# Substitutions in an antibody Fv against a Spy/CpxP family chaperone

The target was a Spy/CpxP family protein refolding chaperone from the Bacteroidota/Chlorobiota group.

Target sequence: MKLHILRWLMPMLFGMVLLGQPLHAQDTDDIIEKLRLTQTQRDQVKKLREAFRKETEPMRAEINRLLEEEKALKKAAKVNTDQLKSVLKLRADKEVELSLALTTFVQNLEALFTPDQLKQWRALKEGK

Starting Fv, numbered sequentially along each chain: VH: EVQLQQSGPELVQPGASVKISCKTSGYTFSNALIHWVKQSHGKSLEWIGGIWVAINDISYKQSFKDKATLTVDKSSSTAYMELNSLTSEDSAVYYCATAHFAYWGQGTLVTVSA VL: DILLTQSPAILSVSPGERVSFSCRASQSVNKGLHWFQQRINGSPRLLIEYATKLASGIPSRFSGSGSGTDFTLTINSVESEDIADYYCQQGEYLPITFGSGTKLEIK

All structures and outcomes here were computed, and none was measured experimentally.

## 1. Heavy N31L and H100V

Heavy N31 lay against target N108 and A111, and heavy H100 against target T114. Replacing them with leucine and valine was predicted to weaken binding. The complex could no longer be modelled reliably. Both sites may have needed polar groups, but their effects could not be separated.

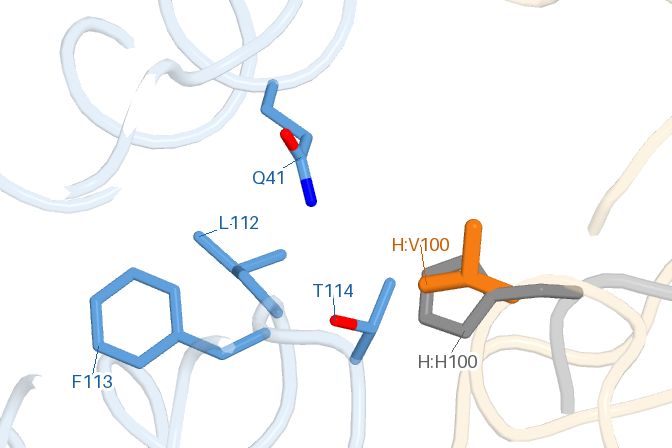
Heavy H100V near target Q41, L112, F113 and T114, with the old side chain gray, the new one orange and target residues blue. Here and below, any dashes link polar atoms that lie close in one sampled model; the discussion ignores those that don't recur across predictions.

## 2. Light Y93H

Light Y93, in CDR-L3, rested on target Q39. With histidine there, the design was a poorer predicted binder. Its placement on the target was uncertain, leaving no contacts to explain the loss.

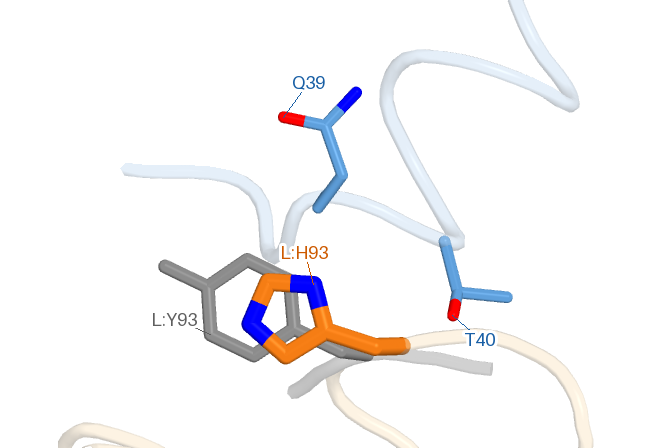
Light Y93H beside target Q39 and T40.

## 3. Heavy W52L

Heavy W52, in CDR-H2, covered target Q44, L48 and L112. Substituting leucine was predicted to improve binding, and this design became the parent. L52 gave up Q44 but kept both target leucines, suggesting that this greasy helical patch did not need the bulky indole.

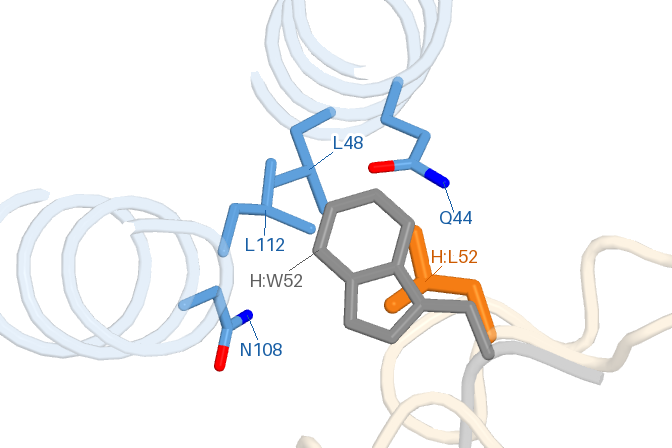
Heavy W52L with target Q44, L48, N108 and L112.

## 4. Heavy A54S and light Y50R

Heavy A54 touched target N108, while light Y50 leaned on target T38 and T114. Serine and arginine together left predicted binding about the same, and the parent was kept. S54 still met N108, whereas R50 only grazed target L35, R36, T114 and Q117. Heavy H100 gained a hydrogen bond to the target F113 backbone, perhaps offsetting the looser packing.

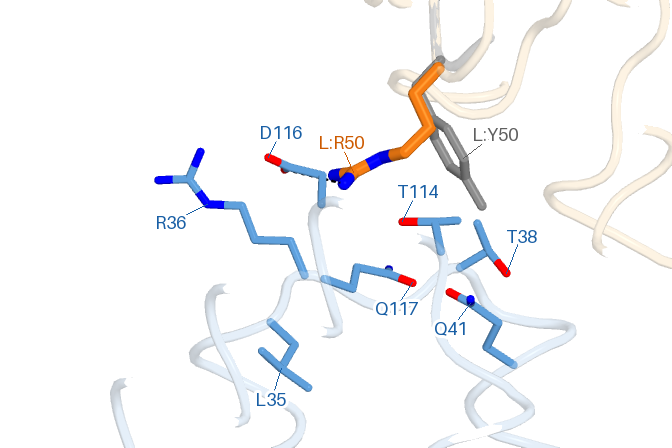
Light Y50R among target L35, R36, T38, T114 and Q117.

## 5. Heavy L33Y and light L94N

Heavy L33 just brushed target Q44, and light L94 sat against target T40. The tyrosine and asparagine substitutions were predicted to impair binding severely. No dependable arrangement emerged, so crowding by the new ring was only one possible cause.

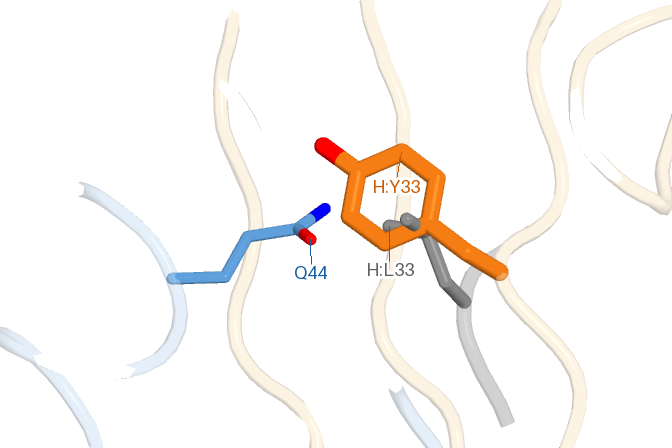
Heavy L33Y next to target Q44.

## 6. Light G91V

Light G91 hydrogen-bonded through its backbone to target T40. Valine was predicted to be helpful and was carried forward. The backbone bond survived, and heavy H100 gained one to the target F113 backbone. Since the valine side chain made no target contact, it may have acted indirectly by steadying CDR-L3 or its neighbours.

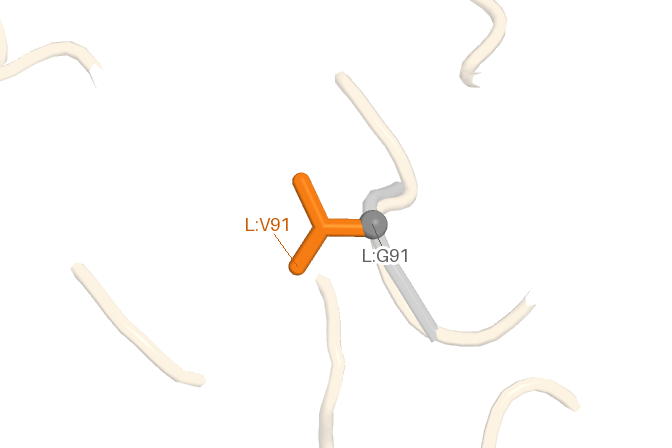
Light G91V, with no target residue close enough to be drawn.

## 7. Light L94D

Light L94 made a nonpolar contact with target T40. Aspartate was predicted to be harmless but no real gain, so leucine stayed. D94 hydrogen-bonded to T40 through both backbone and side chain. Threonine offers a methyl and a hydroxyl, which may explain why either partner served.

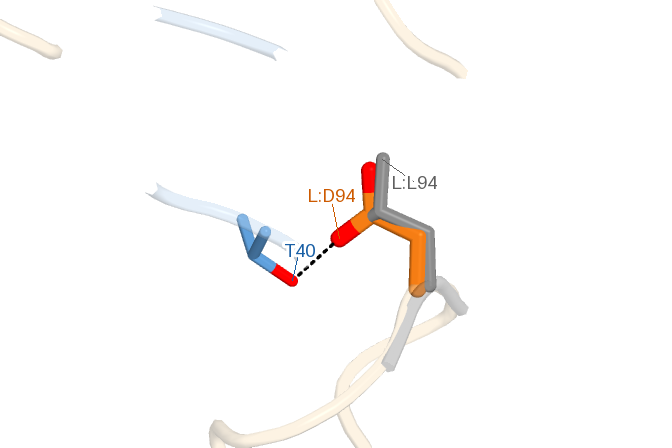
Light L94D beside target T40.

## 8. Heavy A54V and light V91T

Heavy A54 abutted target N108, and light V91 held the backbone bond to target T40. With valine and threonine in their places, the design was predicted to bind far worse. The model offered no trustworthy interface. Extra bulk at heavy 54 or a hydroxyl at light 91 could have been responsible.

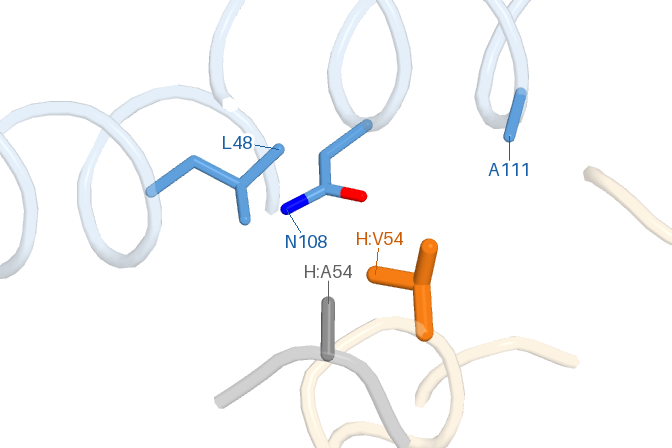
Heavy A54V near target L48, N108 and A111.

## 9. Heavy L33N and L52Y

Heavy L33 skimmed target Q44, while heavy L52 now rested on target L48. Asparagine and tyrosine gave a better predicted binder, which became the parent.

N33 hydrogen-bonded to Q44, and Y52 bonded to the target N108 backbone while lying against target L112. Heavy N31 also gained a hydrogen bond to N108. These polar links apparently outweighed the loss of heavy I55's contact with target A51 and heavy H100's bond to the L112 backbone, though neither substitution was tested alone.

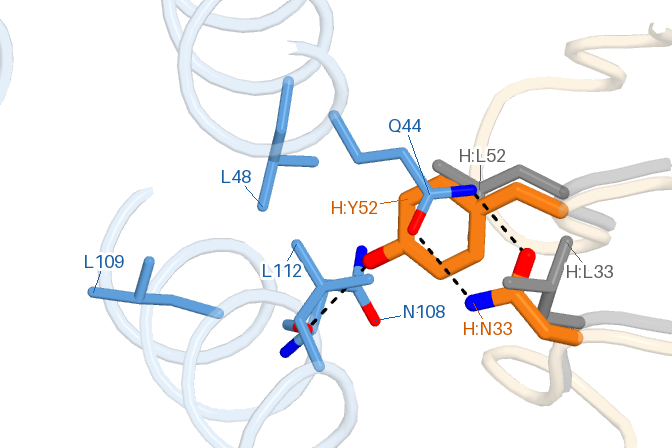
Heavy L33N and L52Y with target Q44, L48, N108 and L112.

## 10. Light Y50F and K53R

In CDR-L2, light Y50 touched target T114 and light K53 formed a salt bridge with target D116. Phenylalanine and arginine made little difference to predicted binding and were not adopted. F50 reached target T38 as well as T114, while R53 stayed against D116 without the bridge. The tyrosine hydroxyl seemed dispensable, and the added packing may have balanced the lost ion pair.

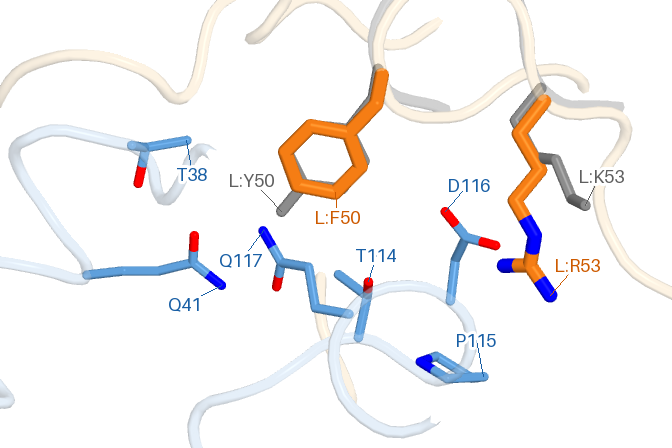
Light Y50F and K53R near target T38, T114 and D116.

## 11. Light Y50L and Y93E

Light Y50 lay on target T114 and light Y93 on target Q39. Changing them to leucine and glutamate was predicted to strengthen binding, and both entered the parent.

L50 kept the T114 contact, and E93 only brushed target T40. The new interactions arose elsewhere: light E92 formed a salt bridge with target R42, and heavy H100 settled against target L112. Removing two rings may have let the loops seat better, but the credit belonged to the pair.

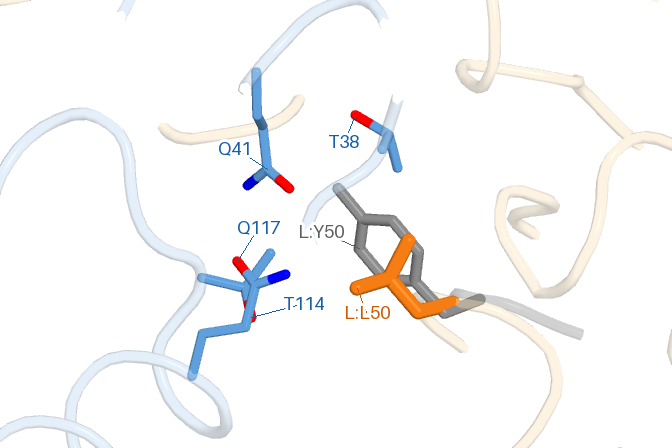
Light Y50L with target T38, Q41, T114 and Q117.

## 12. Heavy N33G and light E92D

Heavy N33 hydrogen-bonded to target Q44. Light E92 touched target T38, paired its backbone with those of target Q39 and T40, and bridged to target R42. Glycine and aspartate made a much poorer predicted binder.

G33 had no lasting contact, and D92 still bonded to Q39 and T40 but missed R42, probably being too short. Light K53 also lost its bridge to target D116. A new bond from light E49 to target T114 evidently could not make up for these losses.

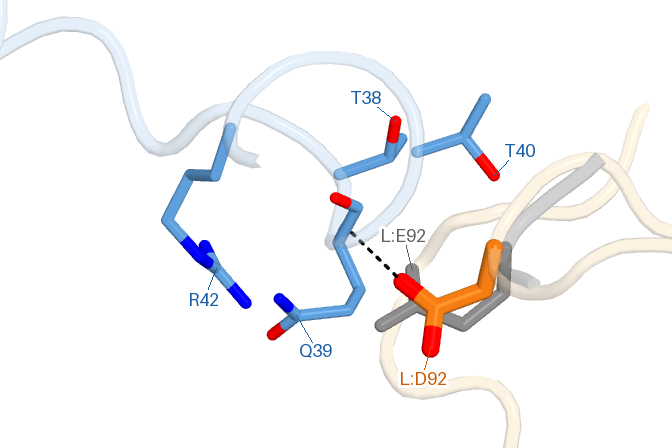
Light E92D alongside target T38, Q39, T40 and R42.

## 13. Heavy D57T and light L50Y

Heavy D57 formed a salt bridge with target K47, and light L50 touched target T114. Introducing threonine and restoring tyrosine was predicted to be very harmful. The Fv found no convincing position. Earlier parents had accommodated Y50, so suspicion fell on the lost charge at heavy 57, although this design did not isolate it.

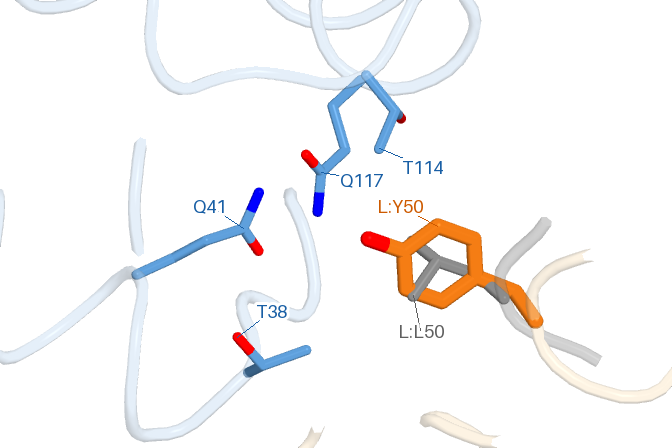
Light L50Y near target T38, Q41, T114 and Q117.

## 14. Heavy H100W

Heavy H100, in CDR-H3, nestled against target L112, F113 and T114 and bonded to the F113 backbone. Tryptophan was predicted to bind about equally well, and histidine was retained.

W100 contacted target T40, Q41 and T114 and bonded to the L112 backbone instead. Heavy A102 reached target P115, and light E49 bonded to T114 and the target D116 backbone, but light K53 lost its salt bridge. The gains and losses seemed to cancel.

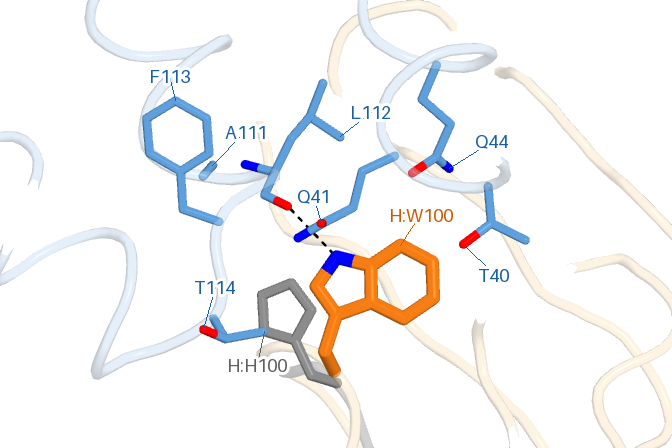
Heavy H100W among target T40, Q41, L112, F113 and T114.

## 15. Light L50M

Light L50 rested against target T114. Methionine was predicted to be neutral, and the parent stood. M50 touched target T38 instead, apparently trading one threonine contact for a comparable one.

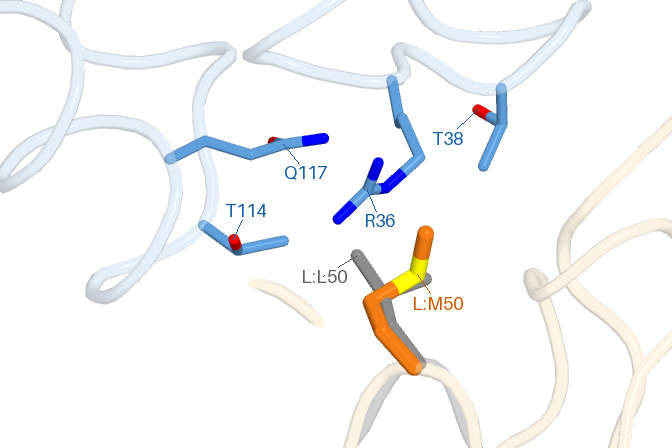
Light L50M with target R36, T38, T114 and Q117.

## What this target wants from a binder

Design 11 was the best overall and a far better predicted binder than the start, with a confidently modelled interface. It carried heavy L33N and W52Y and light Y50L, G91V and Y93E.

Final sequences: VH: EVQLQQSGPELVQPGASVKISCKTSGYTFSNANIHWVKQSHGKSLEWIGGIYVAINDISYKQSFKDKATLTVDKSSSTAYMELNSLTSEDSAVYYCATAHFAYWGQGTLVTVSA VL: DILLTQSPAILSVSPGERVSFSCRASQSVNKGLHWFQQRINGSPRLLIELATKLASGIPSRFSGSGSGTDFTLTINSVESEDIADYYCQQVEELPITFGSGTKLEIK

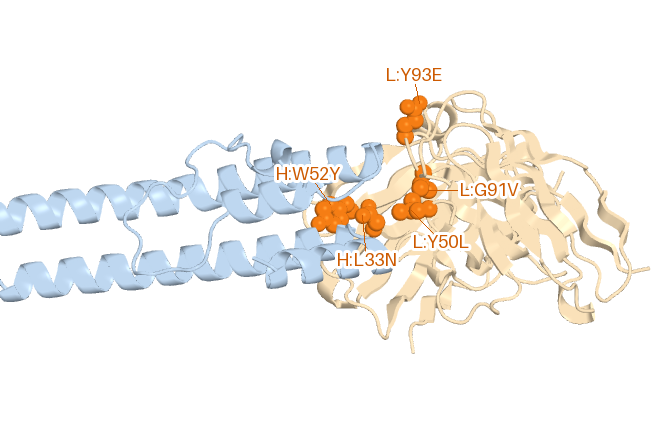
The final complex, with the target pale blue, the binder pale orange and side chains differing from the start as orange spheres.

On the target's helices, the predictions favored packing edged with hydrogen bonds. Heavy Y52 and I55 covered target L112 and L48, while heavy N31 and N33 offered amides to target N108 and Q44. Heavy 100 suited a ring able to donate a hydrogen bond to the target backbone at L112 or F113, and light 50 suited a nonpolar side chain near target T114.

The favored design also matched charges, pairing heavy D57 with target K47, light K53 with target D116 and light E92 with target R42. CDR-L3 gripped target Q39 and T40 largely through its backbone, with valine preferred to glycine at light 91 and either leucine or aspartate accepted at light 94.

The predictions argued most directly against histidine at light 93. Less certainly, because these came in pairs, they discouraged removing the acid at heavy 57, shortening light E92, threonine at light 91, valine at heavy 54, tyrosine or glycine at heavy 33, and aliphatic replacements at heavy 31 and 100.